A tryptophan sits in a loop of this target, flanked by a methionine and a proline, with greasy helix side chains nearby and several arginines around them. The protein is ribosomal RNA large subunit methyltransferase H from Gluconacetobacter diazotrophicus, and the binder is a helical miniprotein of 67 residues. Every structure and binding outcome here is computed, not measured.

Target: MRLIAVGRMKDRVERDLFQRYAERLSPRLDLVEVAEGRGAPAEIKRREGQALLSALPDRAFAVALDEGGRAHDSLAFARVLERWLGLSRPVCFLVGGAEGLDGPVLARADDTLSLGPMTWPHMLIRGLLAEQLYRARAIASGHPYHRAGRPA

Starting binder: GAEELIRRAQRLLESADNPELAELYREVLRRLTAFEGNPDFEEWLDSFVEFMADDLEEDRRRRRRRQ

The two are predicted to dock like this:
């Protein structure tokens, strides 16, 4: 798996959280950082979107992280992730900068994901994604702590 | 509610065997509580606390397998 994200991971807590889970994931989660754009907000969004798309490997299954994307409970997400990993395509997650994802990025995306019904702090998104992916893989492997039908 | 989930998280962190992992989760929890006023905060917190509890226990089991 690959995480393609705008900007360097500056927050120490986010970096430590990301590394803890990314190193333990099977398949591994590799980080690719693309440059932040400069200029007016629309130009930033466009430049960052082009950089994200240029970093996609051939035949990638692209999952855009977007506030309007699909939210899942833990069991549903584990099933969705199993389907994506079964496609024999590189699974890539796309995280925009402060301006969000440009229209061409959303159009290229094969699916969308929300990390919950709220906007997470930008400085935690990558760490939280890695944590949620690790949880999904643990559930799929029959990890005993998570039970089907647990109330939200 | 959210207060009970936070107390549960704090109790799990106090009993943790791994001080570095406990401190990491304590710092994450502090950042998350900044969003306590959000109507969806409780759902996110519940999921996080459940995962944190499992990860702390998995870490304990891994460390105990050493001789």
């Amino acid at each position: 798996m690959r995480l393609i994200a705008v900007g360097r991971m500056k927050d120490r807590v986010e970096r430590d959280l990301f590394q803890r889970y990314a190193e333990r994931l099977s398949p591994r989660l590799d980080l690719v950082e693309v440059a932040e754009g400069r200029g007016a907000p629309a130009e930033i969004k466009r430049r960052e979107g082009q950089a994200l798309l240029s970093a996609l490997p051939d035949r990638a299954f692209a999952v855009a992280l977007d506030e309007g994307g699909r939210a899942h409970d833990s069991l549903a997400f584990a099933r969705v992730l199993e389907r994506w990993l079964g496609l024999s395509r590189p699974v890539c997650f796309l995280v925009g900068g402060a301006e969000g994802l440009d229209g061409p990025v959303l159009a290229r995306a094969d699916d969308t994901l929300s990390l919950g019904p709220m906007t997470w702090p930008h400085m935690l998104i990558r760490g939280l994604l890695a944590e949620q992916l690790y949880r999904a893989r643990a559930i799929a492997s029959g990890h005993p702590y998570h039970r089907a039908g647990r109330p939200a | 509610g959210a207060e009970e989930l936070i107390r549960r998280a704090q109790r799990l962190l106090e009993s943790a065997d791994n001080p570095e992992l406990a401190e990491l989760y304590r710092e994450v929890l502090r950042r998350l509580t900044a969003f306590e006023g959000n109507p969806d905060f409780e759902e996110w917190l519940d999921s996080f606390v459940e995962f944190m509890a499992d990860d702390l226990e998995e870490d304990r089991r891994r460390r105990r397998r050493r001789q």

Each round changes the incumbent, the best design so far, and is compared with it. All changes are to the binder, whose second and third helices face the target.

Round one tries Arg31Glu + Asp46Thr + Glu58Lys. Arg31, on helix two, forms a salt bridge with the target's Asp11 and lies against Val13, Met123 and Leu124; the other two make no steady contact. The set renders the binder less potent in the prediction, and the start stays the incumbent. No reliable pose emerges, but a glutamate facing Asp11 would plausibly turn attraction into repulsion.

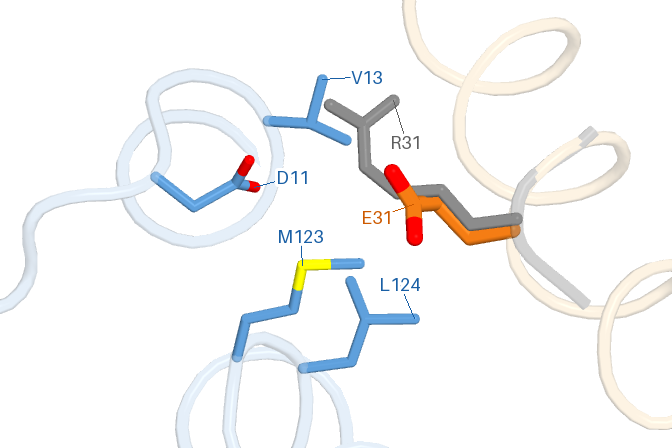
Arg31Glu, overlaid on the earlier pose near Asp11, Val13, Met123 and Leu124, with the old side chain gray, the new one orange and target residues blue. Throughout, dashed lines are the polar contacts of just the one model drawn; the text counts only contacts that most of the models share.

Round two brings Glu43Asp + Asp55Glu + Glu58Leu, all on helix three. Only Asp55 has steady partners, pairing with the target's Arg20 and Arg24. Incorporating these is expected to reduce affinity, so they are dropped. The placement is uncertain, though the longer glutamate may fit the arginines poorly despite keeping the charge.

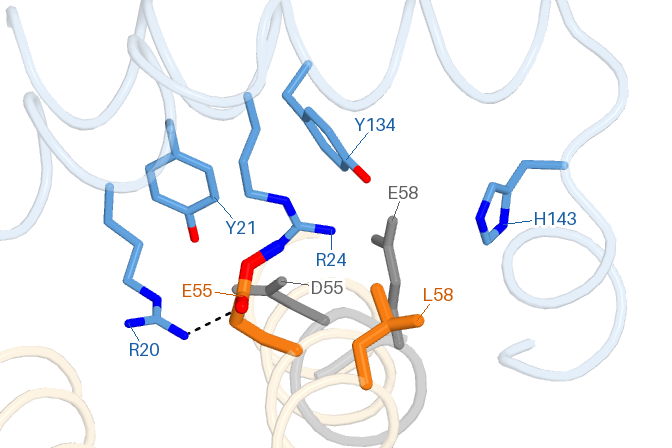
Asp55Glu and Glu58Leu with the target's Arg20, Arg24 and His143.

Next comes Val28Lys + Phe35Ala. Val28 grazes the target's Val13 and Leu17, while Phe35 rests on Met118 and Pro121. On this prediction, the pair would make binding much weaker. The model cannot settle the complex; a charge pushed against greasy residues is one suspect, the lost ring another.

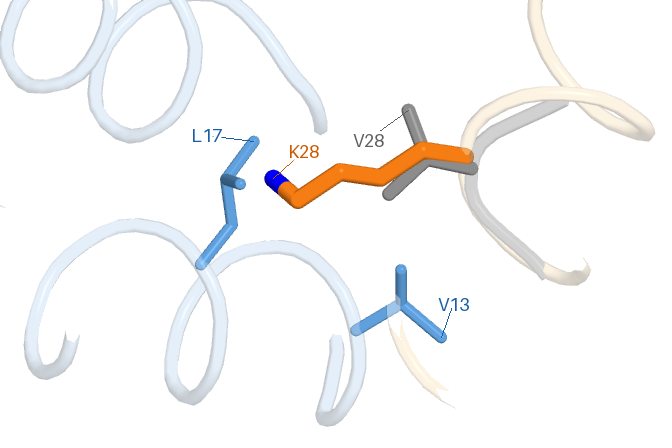
Val28Lys, overlaid on the earlier pose beside the target's Val13 and Leu17.

Round four is Arg31Gln + Phe35His + Arg61Gln, replacing the partner of the target's Asp11, the ring on Met118 and Pro121, and an arginine with no steady contact. The trio leaves the binder less potent, as modelled, and is set aside. With no dependable structure, we can only guess that more polar groups suit those oily patches less well.

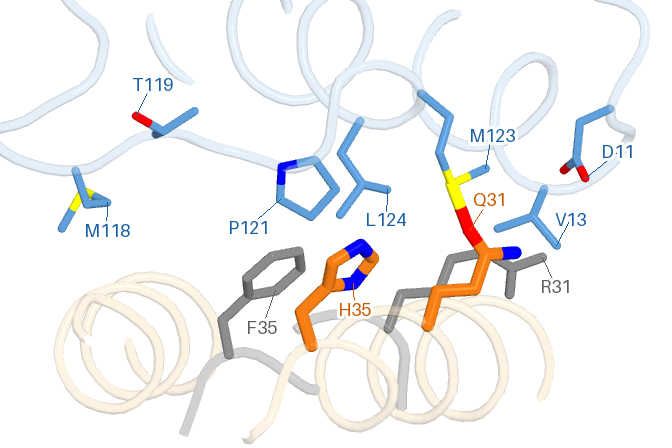
Arg31Gln and Phe35His with the target's Asp11, Val13, Met118 and Pro121.

Round five tests Ser47Val + Phe51Ile + Glu58His. Ser47 hydrogen-bonds to the target's Arg135, Phe51 touches Tyr21, Glu131, Tyr134 and Arg135, and Glu58 has no regular partner. Incorporating them is predicted to boost affinity greatly, and this becomes the incumbent.

The binder shifts. Val47 meets the target's Trp120, Ile51 sits against Glu131, and His58 reaches His143 and Tyr145. The binder's Asp40 gains a hydrogen bond to the backbone of Thr119 and joins Glu43 against Met118, which Phe35 and Asn38 leave. A smaller residue at 51 may let the helix reseat, with valine offering the tryptophan a nonpolar neighbor, but the credit cannot be divided.

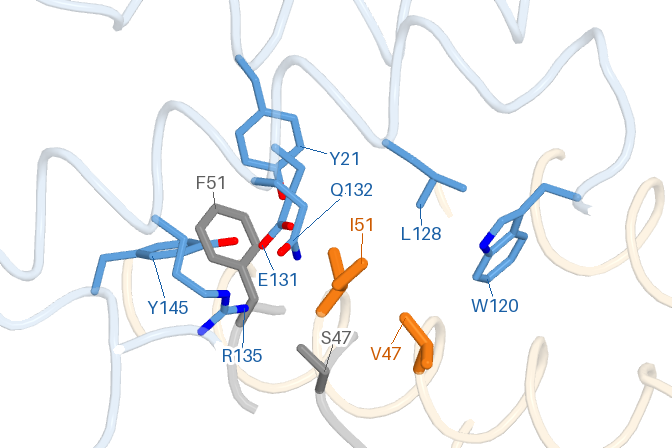
Phe51Ile and Ser47Val with the target's Trp120, Glu131 and Arg135.

Round six applies Leu24Ser + Val28Ala + Asp40Ser. Leu24 lies across the target's Asp16, Leu17 and Arg20, Val28 touches Val13, and Asp40 holds the Thr119 backbone. On this prediction, binding would be far weaker. No pose is trustworthy, but trimming all three probably removes both nonpolar packing and a polar anchor.

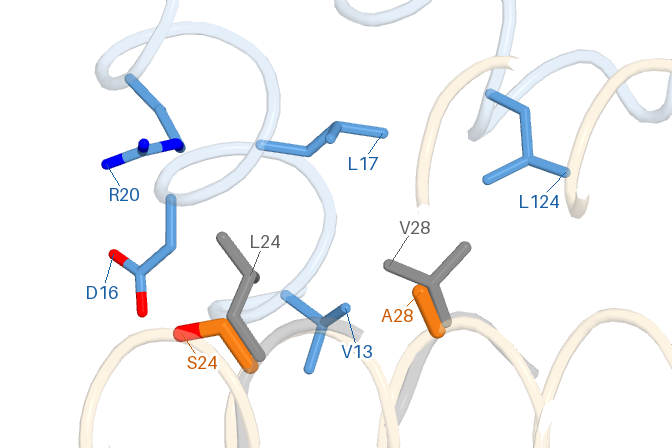
Leu24Ser and Val28Ala, overlaid on the earlier pose near the target's Val13, Asp16, Leu17 and Arg20.

Round seven combines Arg8Ile + Leu24Asp + Asp54Thr. Arg8, on helix one, is close to the target's like-charged Arg147. Leu24 covers Leu17 and its neighbors, and Asp54 pairs with Arg135 and Arg147 while touching Tyr145. The combination renders the binder much less potent in the model. Its position is unresolved, but an acid beside Asp16 and the lost salt bridges could outweigh any relief from removing Arg8.

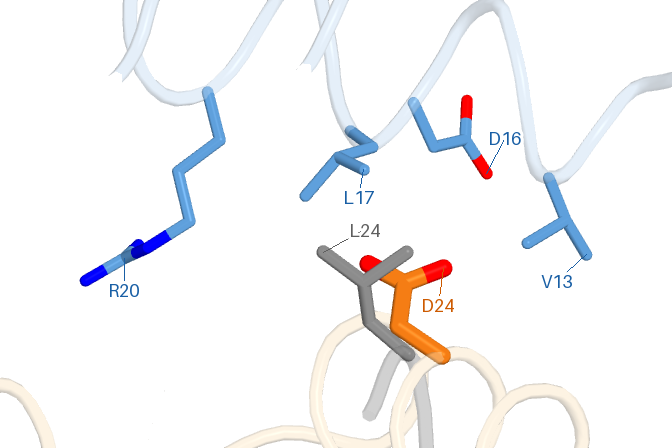
Leu24Asp, overlaid on the earlier pose by the target's Asp16, Leu17 and Arg20.

In round eight we have Val28Ala + Asp55Pro. Val28 contacts the target's Val13; Asp55 now hydrogen-bonds to Tyr21 and touches Tyr145, besides pairing with Arg20 and Arg24. Incorporating both is computed to reduce affinity sharply. There is no firm pose to inspect, but proline cannot make those polar contacts and tends to disrupt a helix.

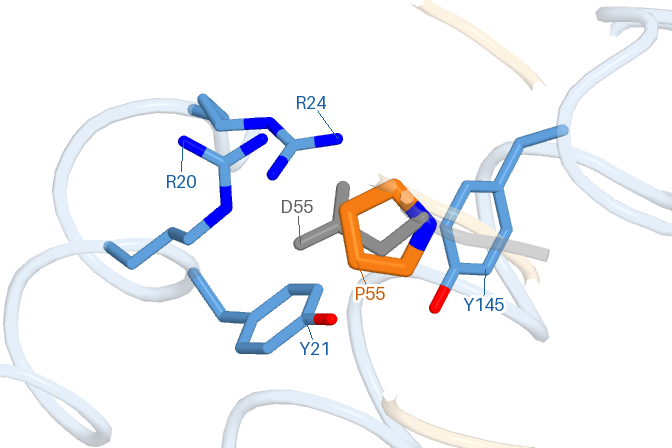
Asp55Pro, overlaid on the earlier pose among the target's Arg20, Tyr21, Arg24 and Tyr145.

Round nine offers Glu27Asp + Arg31Leu + Trp44Met. Glu27 touches the target's Val13, and Arg31 touches Val13 and Met123 while pairing with Asp11. Trp44 spans the loop from Met118 to Pro121 and hydrogen-bonds to its backbone. On this prediction, binding would be about the same, so the incumbent stays.

Asp27 and Leu31 keep the nonpolar contacts, without the Asp11 salt bridge, and Met44 retains only Trp120 and Pro121. Meanwhile the binder's Phe48 engages Leu17, Trp120 and Leu124, which may offset the losses.

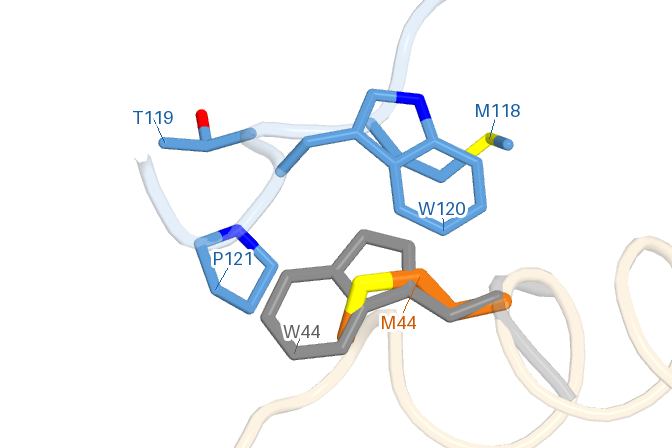
Trp44Met against the target's Met118, Thr119, Trp120 and Pro121.

Round ten is Glu27Tyr + Asp59Glu. Glu27 leans on the target's Val13, and Asp59 only brushes Arg20. The pair renders the binder less potent, by computation. Yet Tyr27 adds a hydrogen bond to Arg12, and Glu59 a salt bridge to Arg20. Asp54 loses touch with Tyr145 and Asp55 stops nestling against Arg20, so the additions may come at the expense of the existing fit.

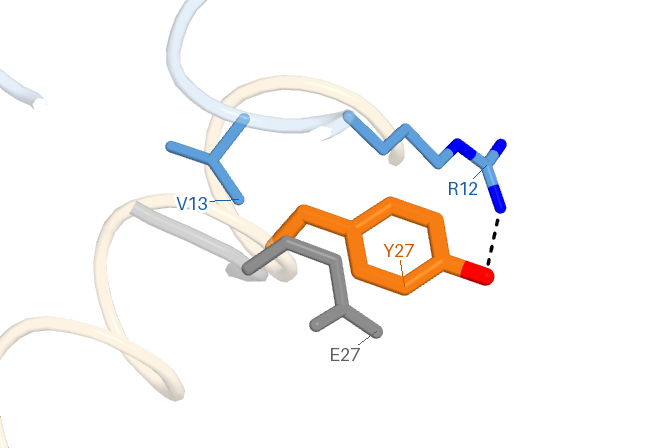
Glu27Tyr beside the target's Arg12 and Val13.

Round eleven introduces Arg31Met + Asp54Phe, replacing the salt-bridge partners of the target's Asp11 and of Arg135 and Arg147. Incorporating them is predicted to reduce affinity. Met31 touches Met123 and Leu124, Phe54 lies against Arg135, and the binder's Glu50 picks up a salt bridge to that arginine. But Asp55 and His58 both leave Tyr145, suggesting that the ring makes a poor substitute for a small acid here.

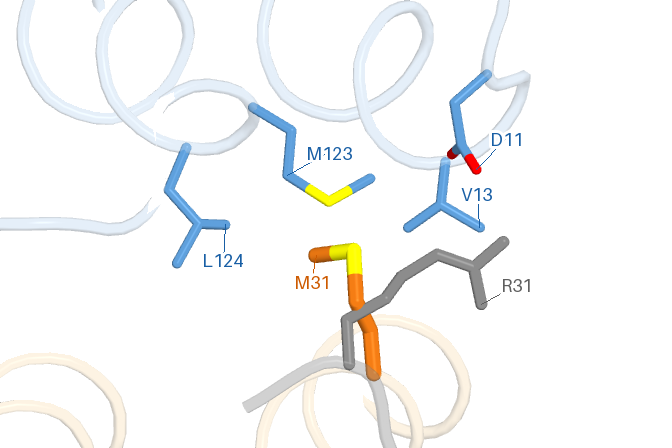
Arg31Met with the target's Asp11, Val13, Met123 and Leu124.

Round twelve uses Leu24Val + Val47Ser + Ile51Lys. Leu24 covers the target's Asp16, Leu17 and Arg20, Val47 meets Trp120, and Ile51 meets Glu131. On this prediction, binding would be much weaker. The model finds no convincing arrangement. Lysine might seem a match for Glu131, but Arg135 is nearby too, and the other changes give up nonpolar surface.

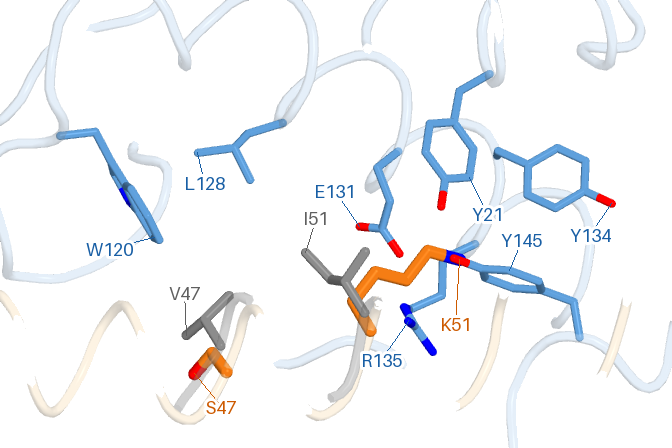
Ile51Lys and Val47Ser, overlaid on the earlier pose near the target's Trp120, Glu131 and Arg135.

Round thirteen takes Leu24Lys + Asp40Arg, changing the leucine beside the target's Leu17 and Arg20 and the aspartate on Met118 and Thr119. These render the binder far less potent in the prediction, again without a reliable pose. Lysine would face a like charge in Arg20, and arginine cannot accept a backbone hydrogen bond as aspartate can; either could matter.

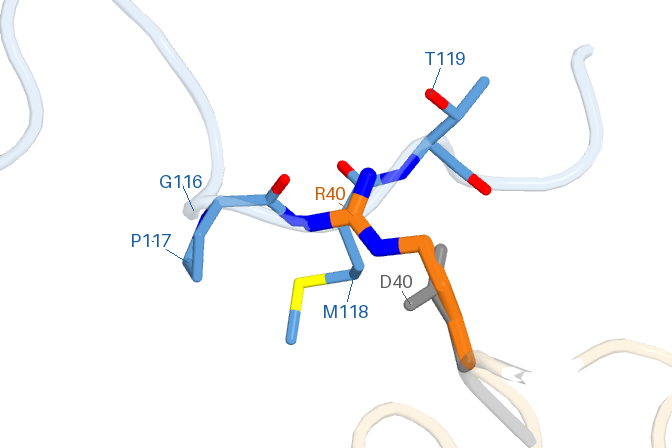
Asp40Arg, overlaid on the earlier pose along the target's Pro117, Met118 and Thr119.

Round fourteen tries Arg31Ile + Asp54Glu. Arg31 pairs with the target's Asp11, and Asp54 with Arg135 and Arg147. Incorporating the two is expected to reduce affinity greatly. Ile31 touches Val13, Met123 and Leu124, but Glu54 keeps only Arg135, while Asp55 loses Tyr145 and His58 loses its close fit with His143. Since leucine at 31 was tolerated in round nine, the longer acid is a reasonable suspect, although isoleucine's different shape could contribute.

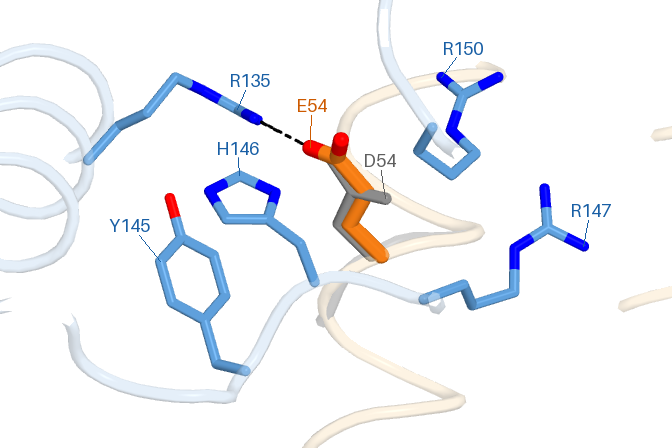
Asp54Glu with the target's Arg135, Tyr145 and Arg147.

Round fifteen is Phe35Arg + Glu43Gly. Phe35 rests on the target's Pro121, and Glu43 on Met118. On this prediction, binding would be stronger, and the variant becomes the incumbent. Arg35 still lies against Pro121, as its long carbon stem allows, and Gly43 hardly reaches Met118. The binder's Phe48 now meets Leu17, Trp120 and Leu124. That may help, but it also happened in round nine, so the contacts do not fully explain the gain.

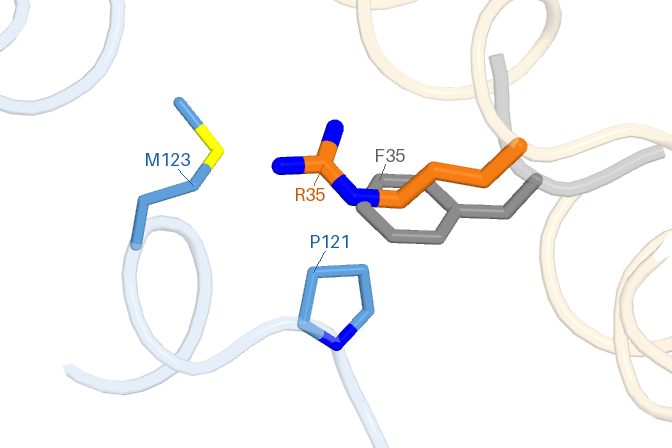
Phe35Arg near the target's Pro121 and Met123.

Round sixteen makes Arg8Ile + Ile51Leu + His58Gln. Arg8 now has no steady contact, Ile51 touches the target's Glu131, and His58 hydrogen-bonds to His143 while lying against it and Tyr145. The set renders the binder much less potent, as modelled, and is dropped. The pose is uncertain, but glutamine lacks histidine's flat ring, and leucine branches differently from isoleucine, so either may spoil the fit.

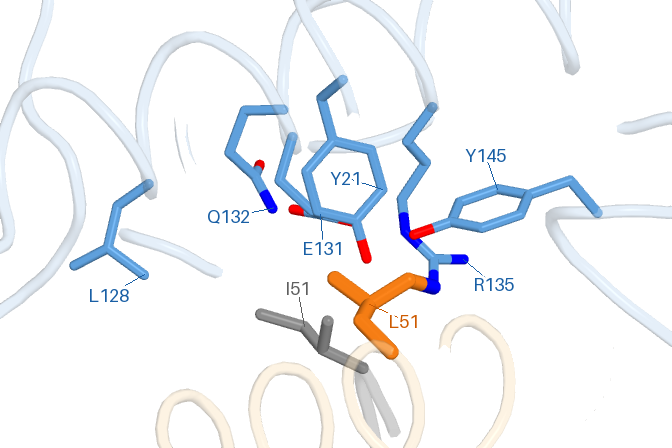
Ile51Leu among the target's Tyr21, Leu128, Glu131 and Arg135.

The best design is that of round fifteen, carrying Phe35Arg + Glu43Gly + Ser47Val + Phe51Ile + Glu58His. It is predicted to bind far better than the start, with a confidently modelled interface.

Final binder: GAEELIRRAQRLLESADNPELAELYREVLRRLTAREGNPDFEGWLDVFVEIMADDLEHDRRRRRRRQ

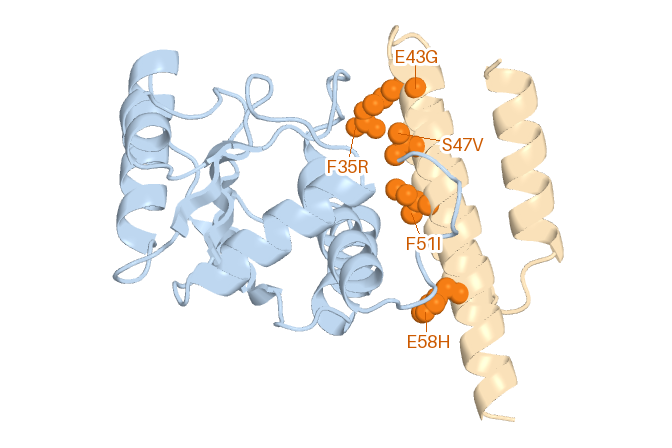
The final complex, with the target pale blue, the binder pale orange and side chains that differ from the start as orange spheres.

Because changes always came in groups, what this target wants is an inference. The predictions favor a nonpolar core: the binder's Leu24 and Val28 against the target's Leu17 and Val13, and Trp44, Val47 and Phe48 around Trp120. They favor Ile51 against Glu131 and a histidine at 58 against His143 and Tyr145. They also favor short acids, with Asp40 at the Thr119 backbone, Asp54 at Arg135 and Arg147, and Asp55 at Arg20 and Arg24.

There appears to be some latitude at binder positions 27, 31 and 44, where aspartate, leucine and methionine were tolerated together, and 35 can take an arginine. The predictions argue against shrinking or charging 24 and 28, putting lysine at 51 or proline in helix three, and replacing the aspartates at 40, 54 and 55, even with glutamate at the latter two.